# Side-chain swaps in a minibinder against an ABM domain-containing protein

The target is an ABM domain-containing protein from Gammaproteobacteria.

Target sequence: MTILFINAGLKLTNNSDRSYTIEQLHKLVTETVKEKGCQHFQILANKENPNNFTLWERWDNEDYLKSHFEKPHTKAYLAKKLTEIMYIEKLEAM

Starting binder: DPPILTPKEREFSQFAYADLMMVAFSYMISSGKEKKKYKKKFEKLVAYFRKEFKKKGLDFNEVLKAFN

Co-folded model of the target and the binder:
């Protein structure tokens, strides 16, 4: 199994408060970095499009990322519908 | 005009969406045999929630719109 890199683009949903969303994204980051197999999980704001965010992720392998999509903190964040996914890029080291 | 949901109905709908989205993400990042596994899991979960929404008199198609 090879190290998995993820670049995910998120967009603030209509009628969602940006400051609250950033707070909730930081809570997601805090819990996610504790997960086994999470090497990096960082949220970044797009300077030219402030309601767009980027998740920069690195996982020991794909199975750990799938486990992340089973965690209660991931479910709790998604249920709030604060952001929607614009794209997910599954990457590997060259 | 979208129906007005009670807080409990909204919570149920939001968690159904989250469950489906989590399986959809696993599908999107998988390949080969694993992708077929998650496709089947997604289809089973849709069938489950379609029945549950019907029991509650809720519109499941509002949730499905997110998944094209």
């Amino acid at each position: 199994m090879t190290i998995l890199f993820i670049n995910a683009g998120l967009k603030l949903t209509n009628n969602s408060d940006r400051s609250y969303t950033i707070e909730q994204l930081h809570k997601l980051v805090t819990e996610t970095v504790k997960e086994k197999g999470c090497q990096h999980f960082q949220i970044l704001a797009n300077k030219e499009n402030p309601n767009n965010f980027t998740l920069w992720e690195r996982w020991d392998n794909e199975d750990y990322l799938k486990s992340h999509f089973e965690k209660p903190h991931t479910k709790a964040y998604l249920a709030k519908k604060l952001t929607e996914i614009m794209y997910i890029e599954k990457l590997e080291a060259m | 005009d979208p129906p007005i949901l009670t807080p409990k109905e909204r919570e149920f709908s939001q968690f159904a969406y989250a469950d489906l989205m989590m399986v959809a993400f696993s599908y999107m990042i998988s390949s080969g045999k694993e992708k077929k596994k998650y496709k089947k899991k997604f289809e089973k979960l849709v069938a489950y929630f379609r029945k549950e929404f019907k029991k509650k008199g809720l519109d499941f198609n509002e949730v499905l719109k997110a998944f094209n």

None of these binders has been made or assayed, so every structure and outcome is a prediction.

## 1. Met22Val

Met22Val, in the binder's first helix, ranks better than the starting design. Methionine spreads across the target's Phe69, Glu70, Thr74, Lys75 and Leu78, whereas valine keeps only Phe69, Glu70 and Lys75. Binder Phe15 also leaves target Lys75, and binder Met21 leaves target Leu78. Lost contacts hardly explain a gain, but a compact hydrophobic group may fit more easily here. This mutant becomes the parent, the best design so far, on which further swaps are made and judged.

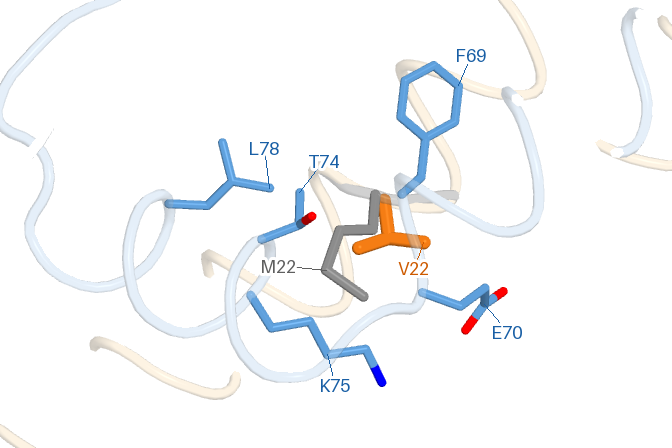
Met22Val, with the old side chain in gray, the new one in orange, and target Phe69, Glu70, Thr74, Lys75 and Leu78 in blue. Here and below, any dashes link polar atoms that lie close in one sampled model; the text goes by what most predictions agree on, which may be fewer bonds.

## 2. Phe25Leu

Phe25Leu, one helical turn along, is favored by the calculation. Both side chains rest against the target's hydrophobic Phe69, Leu78 and Ile85, and binder Met21 regains its contact with Leu78. Leucine may fill this patch with less crowding than a rigid ring. The parent now carries Val22 and Leu25.

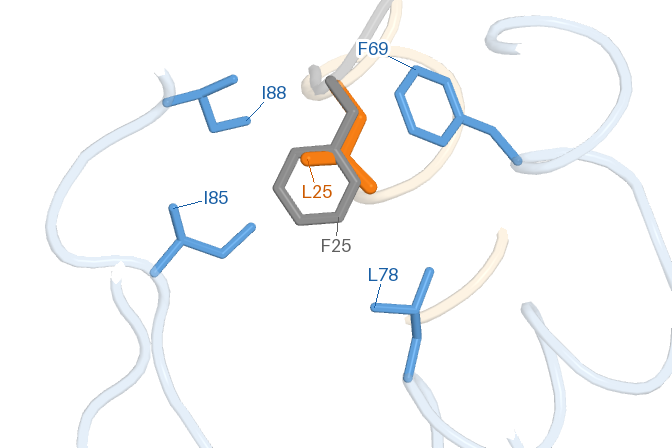
Phe25Leu beside target Phe69, Leu78, Ile85 and Ile88.

## 3. Val22Asn/Met28Ile

The double mutant Val22Asn/Met28Ile ranks far worse. Asn22 still touches target Phe69 and hydrogen-bonds to its backbone, but gives up Glu70 and Lys75, while binder Leu25 loses target Leu78. Ile28 meets target Ile88 as methionine does. A polar amide may be a poor substitute for valine's packing, although the two swaps cannot be separated. Neither is kept.

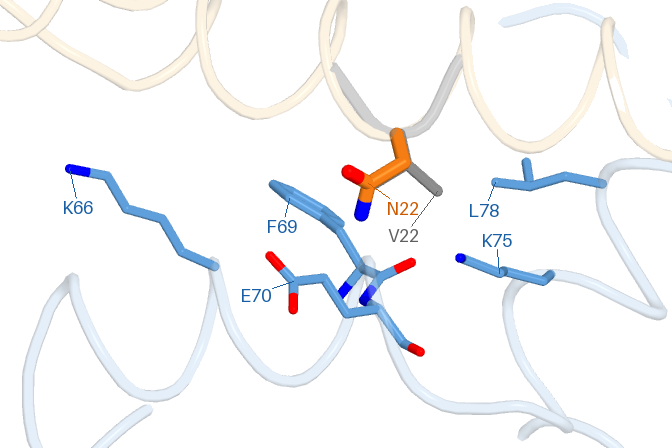
Val22Asn among target Lys66, Phe69, Glu70, Lys75 and Leu78.

## 4. Ile29Val

Ile29Val, at the end of the first helix, leaves the ranking about unchanged. Valine retains the target's Leu65, Lys66, Phe69 and Ile88, along with the backbone hydrogen bond to Lys90, and loses only Glu62. Isoleucine's extra carbon apparently adds little, but with nothing gained the parent keeps Ile29.

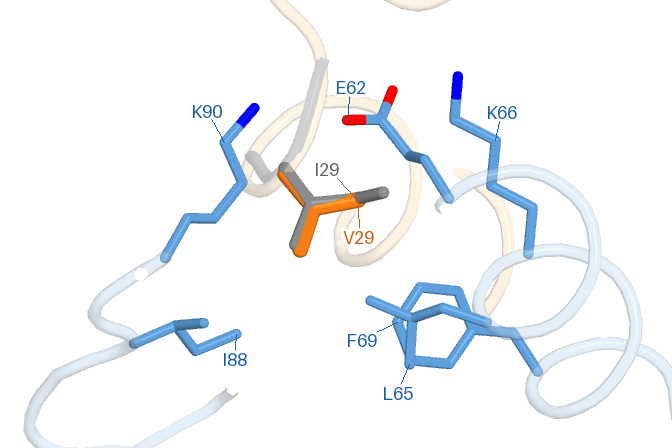
Ile29Val surrounded by target Glu62, Leu65, Lys66, Phe69, Ile88 and Lys90.

## 5. Ile29Trp

Ile29Trp is expected to hurt greatly. Isoleucine nestles among target residues that include Leu65, Phe69 and Ile88, but the tryptophan mutant cannot be placed reliably on the target, so its contacts are unknown. A site that accepts isoleucine or valine plausibly has trouble accommodating a broad indole ring.

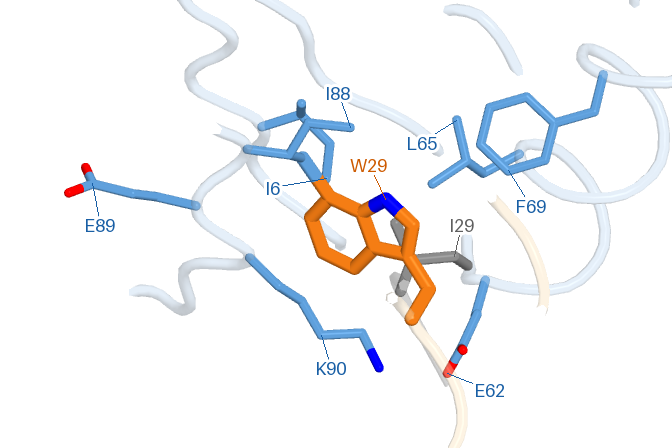
Ile29Trp with nearby target residues, including Ile6, Leu65, Phe69, Ile88 and Lys90.

## 6. Gln14His

With Gln14His, earlier in the first helix, the binder ranks about level with the parent. Glutamine lies against target Ala79. Histidine keeps that contact, adds a hydrogen bond to the Ala79 backbone and reaches target Lys81. These additions bring no evident benefit, perhaps because the new bond merely replaces one to water. Gln14 stays.

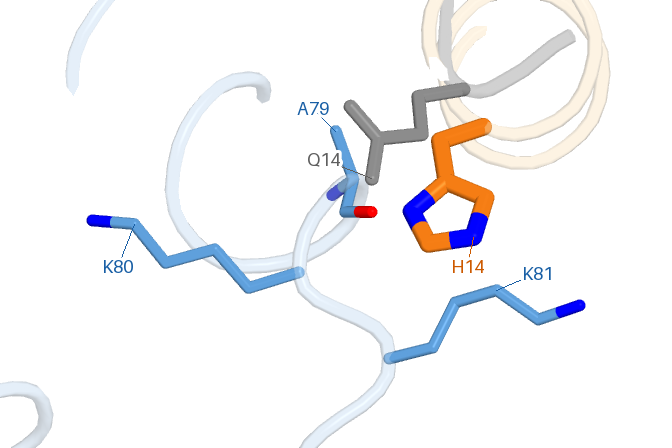
Gln14His next to target Ala79, Lys80 and Lys81.

## 7. Val22Met

Val22Met, which restores the starting residue, is disfavored by the calculation. Both side chains touch the target's Phe69, Glu70 and Lys75, so the contacts do not explain the difference. The result does agree with mutant 1: valine is preferred whether binder position 25 holds phenylalanine or leucine, possibly because flexible methionine costs more to hold still.

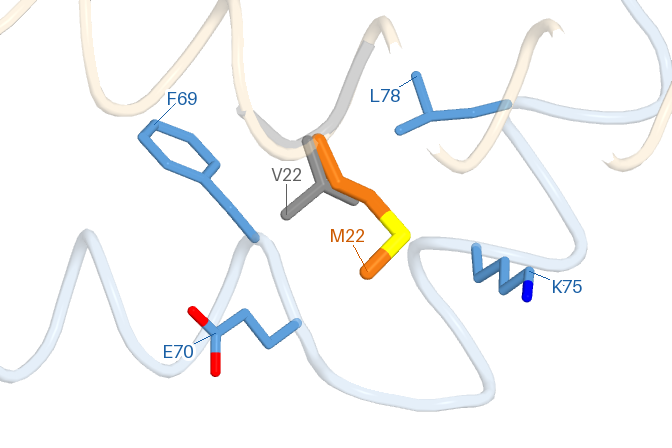
Val22Met against target Phe69, Glu70, Lys75 and Leu78.

## 8. Asp19Tyr

Asp19Tyr, in the first helix, ranks worse. Aspartate only grazes target Lys75 in the parent, though the two form a salt bridge in the starting design. Tyrosine finds no lasting partner on the target. Opposite charges attract even without close contact, so removing the carboxylate is the likely cost.

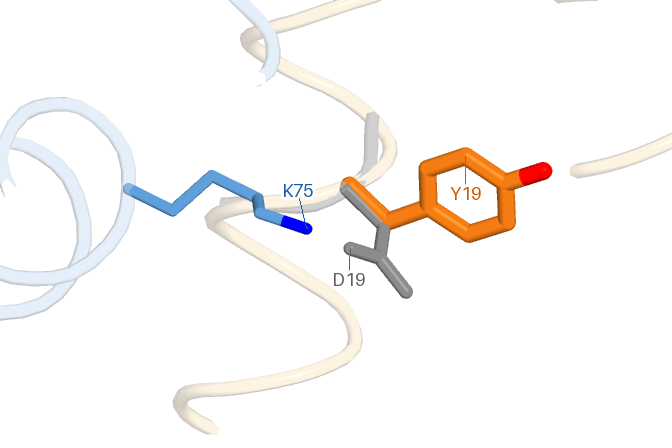
Asp19Tyr near target Lys75.

## 9. Ala18Val

The calculation is essentially indifferent to Ala18Val. From the first helix, alanine touches target Ala79, and valine reaches Lys75 as well. Binder Gln14 gains a hydrogen bond to the Ala79 backbone, while binder Tyr17 loses target Leu78. The gains and the loss may cancel, and the parent retains Ala18.

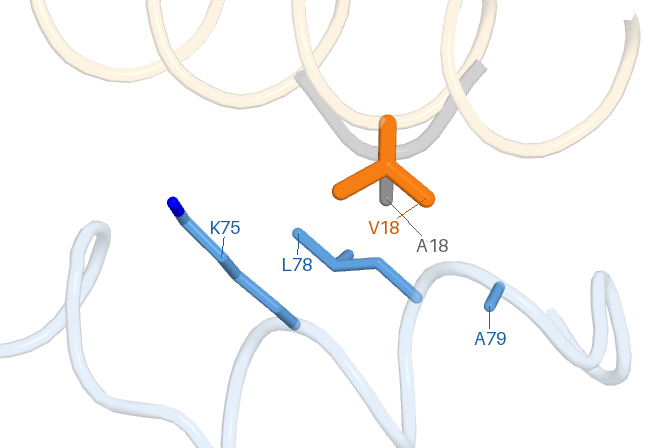
Ala18Val facing target Lys75, Leu78 and Ala79.

## 10. Gln14Leu

Gln14Leu is expected neither to help nor to hurt. Leucine trades glutamine's contact with target Ala79 for one with Lys81, a loop residue. Together with the histidine mutant, this suggests that uncharged contacts here are roughly interchangeable. The parent is unchanged.

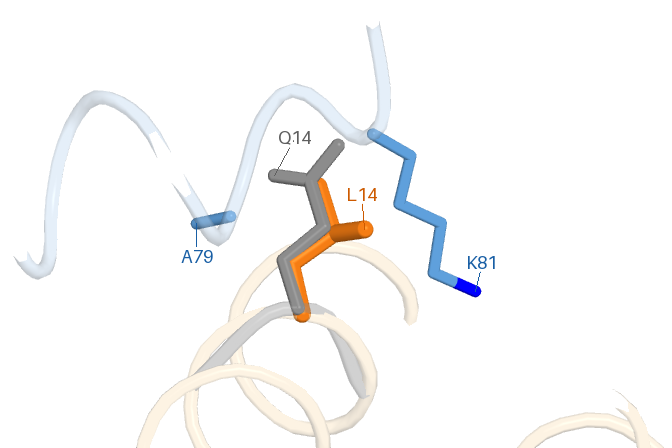
Gln14Leu alongside target Ala79 and Lys81.

## 11. Gln14Asp/Phe15Asn

Gln14Asp/Phe15Asn is expected to help. Asp14 stays against target Ala79 and adds a salt bridge to Lys81. Binder Phe15 has no persistent target contact in the parent, and Asn15 only brushes Ala79. The new charge pair is an appealing explanation, but replacing an idle hydrophobic ring may also contribute. Both swaps join Val22 and Leu25 in the new parent.

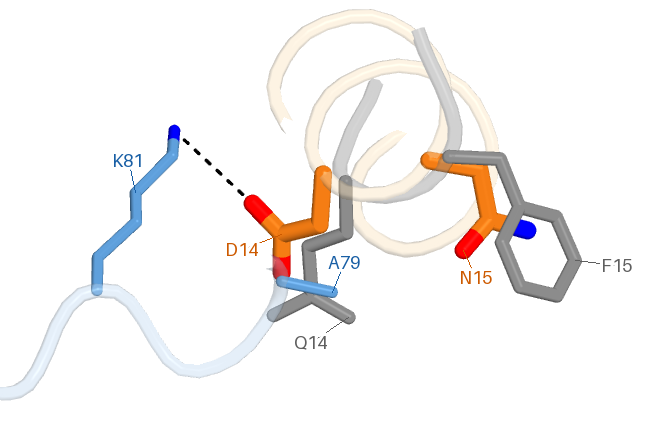
Gln14Asp/Phe15Asn with target Ala79 and Lys81.

## 12. Leu25His/Tyr38Trp

The calculation disfavors Leu25His/Tyr38Trp. His25 keeps the target's Phe69 and Ile85 but loses Leu78, and it brings polar atoms to a hydrophobic patch. In the binder's second helix, Tyr38 lies against target Lys66, whereas Trp38 makes only glancing contact with Lys66 and Glu70. Poorer packing at either site could be responsible.

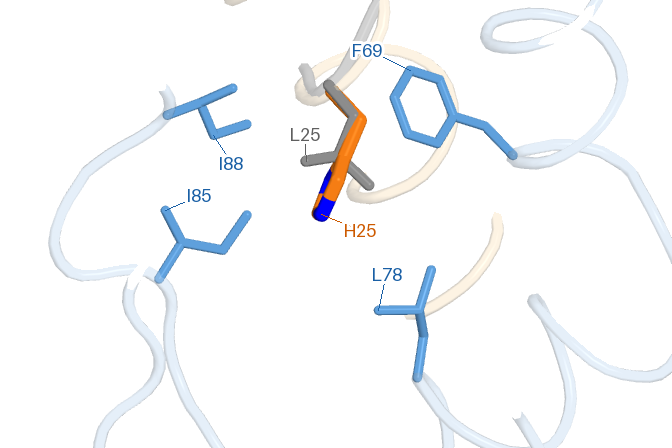
Leu25His beside target Phe69, Leu78, Ile85 and Ile88.

## 13. Ala18Met

Ala18Met ranks far worse than the parent. Alanine now touches target Leu78 and Ala79, and methionine adds Lys75. However, binder Asp14 loses both Ala79 and its salt bridge to Lys81, and binder Tyr17 loses Leu78. New hydrogen bonds from binder Ser30 and Ser31 to target Lys90 do not compensate. Since valine is tolerated in an earlier parent, methionine's greater length may be what pries this part of the helix away.

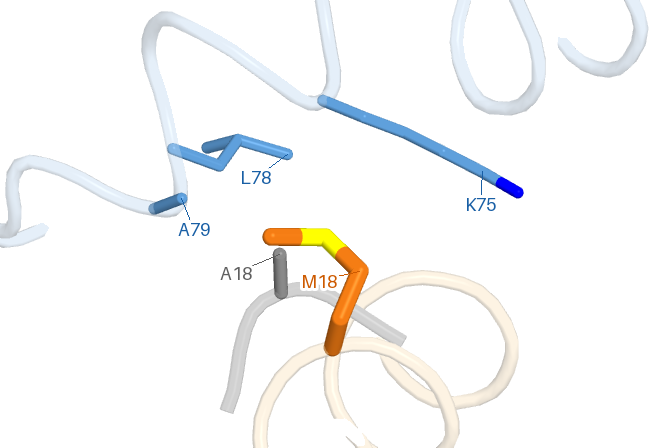
Ala18Met facing target Lys75, Leu78 and Ala79.

## 14. Tyr17His/Glu34Phe

Tyr17His/Glu34Phe, one swap in each of the first two helices, is strongly disfavored. In the parent, Tyr17 leans on target Leu78 and Lys81, and Glu34 forms a salt bridge with target Lys66. The mutant yields no trustworthy arrangement of the complex. It shrinks a packing ring and removes a paired charge, and either loss or both could matter.

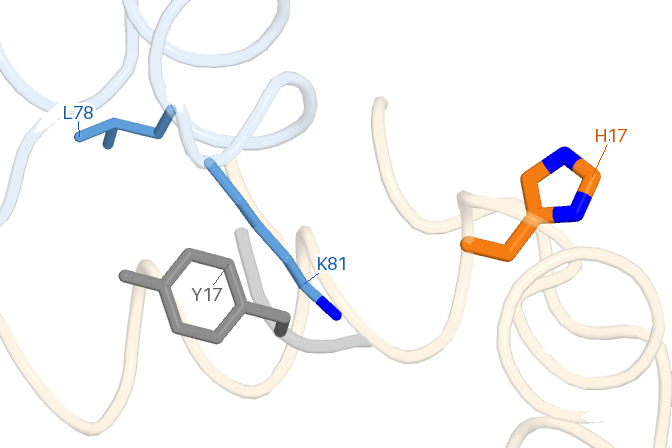
Tyr17His, overlaid on the parent's pose, with target Leu78 and Lys81.

## 15. Ala18Gly/Ser26Met

Ala18Gly/Ser26Met, both in the first helix, is expected to hurt substantially. Gly18 loses alanine's hold on target Leu78 and Ala79, and glycine generally destabilizes helices. Met26 settles against target Lys66, Phe69 and Glu70, where serine only skims the first two.

Elsewhere, binder Tyr17 gains target Ala79 and binder Met28 gains target Ile85, but target Lys66 loses its hydrogen bond from binder Ser30 and its contact with binder Tyr38. A looser helix, crowding around Lys66, or both may outweigh the added packing.

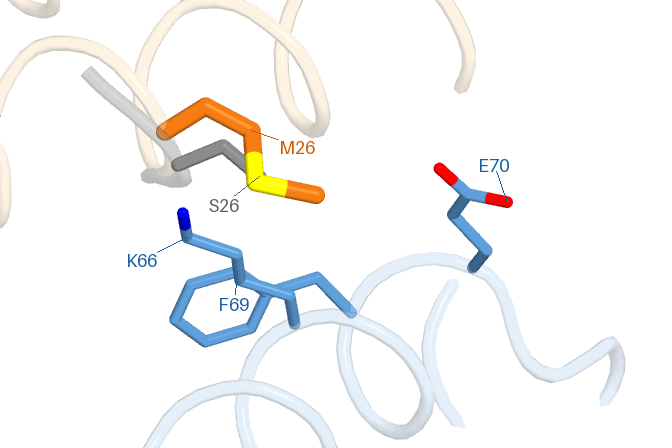
Ser26Met against target Lys66, Phe69 and Glu70.

## 16. Asp14Phe/Glu34Asp

The pair Asp14Phe/Glu34Asp ranks worse. Phe14 touches target Ala79 and Lys81 but cannot form aspartate's salt bridge. Asp34 preserves the bridge to target Lys66, yet sits close to the target's negatively charged Glu62. A lost attraction and a new repulsion are both plausible costs, and this mutant does not distinguish them.

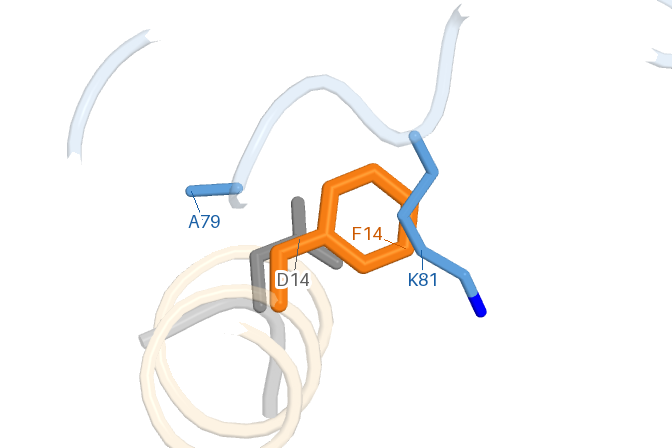
Asp14Phe next to target Ala79 and Lys81.

## 17. Ile29Trp/Tyr38Asp

Combining the swaps Ile29Trp/Tyr38Asp gives a far worse ranking. Trp29 keeps target Leu65, Phe69, Ile88 and the backbone hydrogen bond to Lys90, but leaves Glu62 and Lys66 to press against Ile6 and Lys90. Asp38 loses tyrosine's contact with target Lys66, and binder Val22 loses target Glu70. Mutant 5 suggests that tryptophan alone could account for the drop, though Asp38 may add to it.

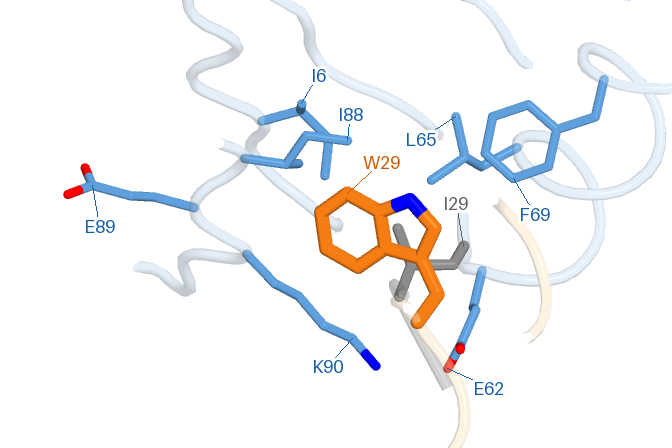
Ile29Trp amid target residues including Ile6, Glu62, Leu65, Phe69, Ile88 and Lys90.

## 18. Asp14Ile

Asp14Ile is disfavored by the calculation. Isoleucine still meets target Ala79, but the salt bridge to Lys81 disappears and binder Ala18 slips off target Leu78. Because Asn15 is still present, this swap isolates position 14 and supports a role for its negative charge. It does not tell us whether Asn15 also helps.

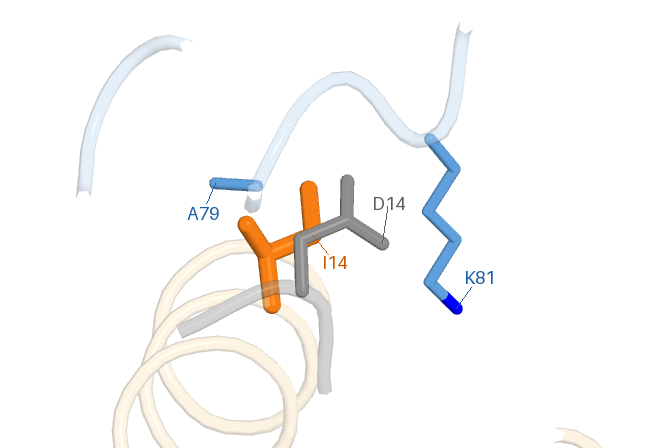
Asp14Ile alongside target Ala79 and Lys81.

## 19. Val22Asn/Met28Glu

Val22Asn/Met28Glu is expected to hurt severely. In the parent, Val22 contacts target Phe69, Glu70 and Lys75, and Met28 covers target Ile88. The mutant's placement is too uncertain to assign contacts. Both swaps put polar groups where hydrophobic ones pack, a likely cost. Asn22 also appears in mutant 3, but never alone, so its share is unknown.

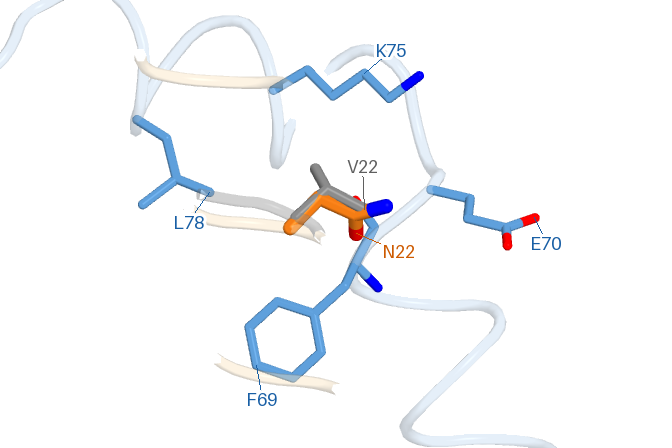
Val22Asn near target Phe69, Glu70, Lys75 and Leu78.

## What this target wants from a binder

The best design overall is mutant 11, which carries Gln14Asp/Phe15Asn/Met22Val/Phe25Leu. It ranks far better than the start, and its interface is predicted with confidence.

Final binder: DPPILTPKEREFSDNAYADLMVVALSYMISSGKEKKKYKKKFEKLVAYFRKEFKKKGLDFNEVLKAFN

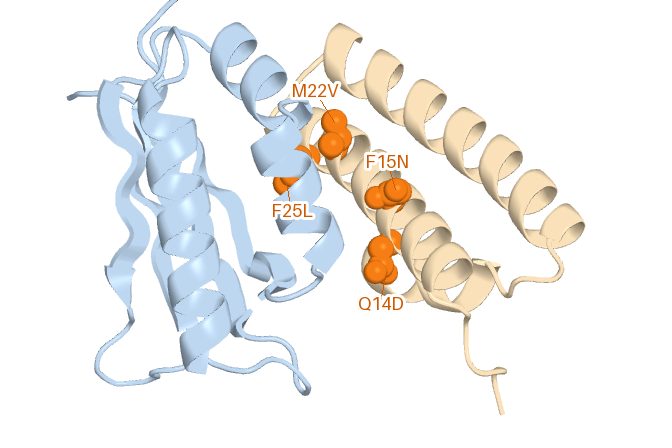
The whole final complex, with the target in pale blue, the binder in pale orange, and side chains that differ from the start as orange spheres.

The predictions favor a helix that lays modestly sized aliphatic side chains on the target's hydrophobic surface of Leu65, Phe69, Leu78, Ile85 and Ile88. On the binder, that means valine over methionine at 22, leucine over phenylalanine at 25, and isoleucine or valine at 29, whose backbone hydrogen-bonds to target Lys90. Position 18 suits alanine and tolerates valine. Binder Tyr17, Met21 and Met28 extend the packing, though none is varied alone.

Around this core, the predictions favor acidic side chains facing the target's lysines: binder Asp14 with Lys81, Asp19 with Lys75, and Glu34 with Lys66. That last lysine also receives a hydrogen bond from binder Ser30 and packing from binder Tyr38.

The clearest things to avoid are tryptophan at 29, methionine at 18, and loss of the negative charge at 14 or 19. Polar residues at 22, 25 or 28 and glycine at 18 also look unfavorable, although that evidence comes only from double mutants. Across the series, the calculation appears to reward fit and complementary charge more than additional contacts.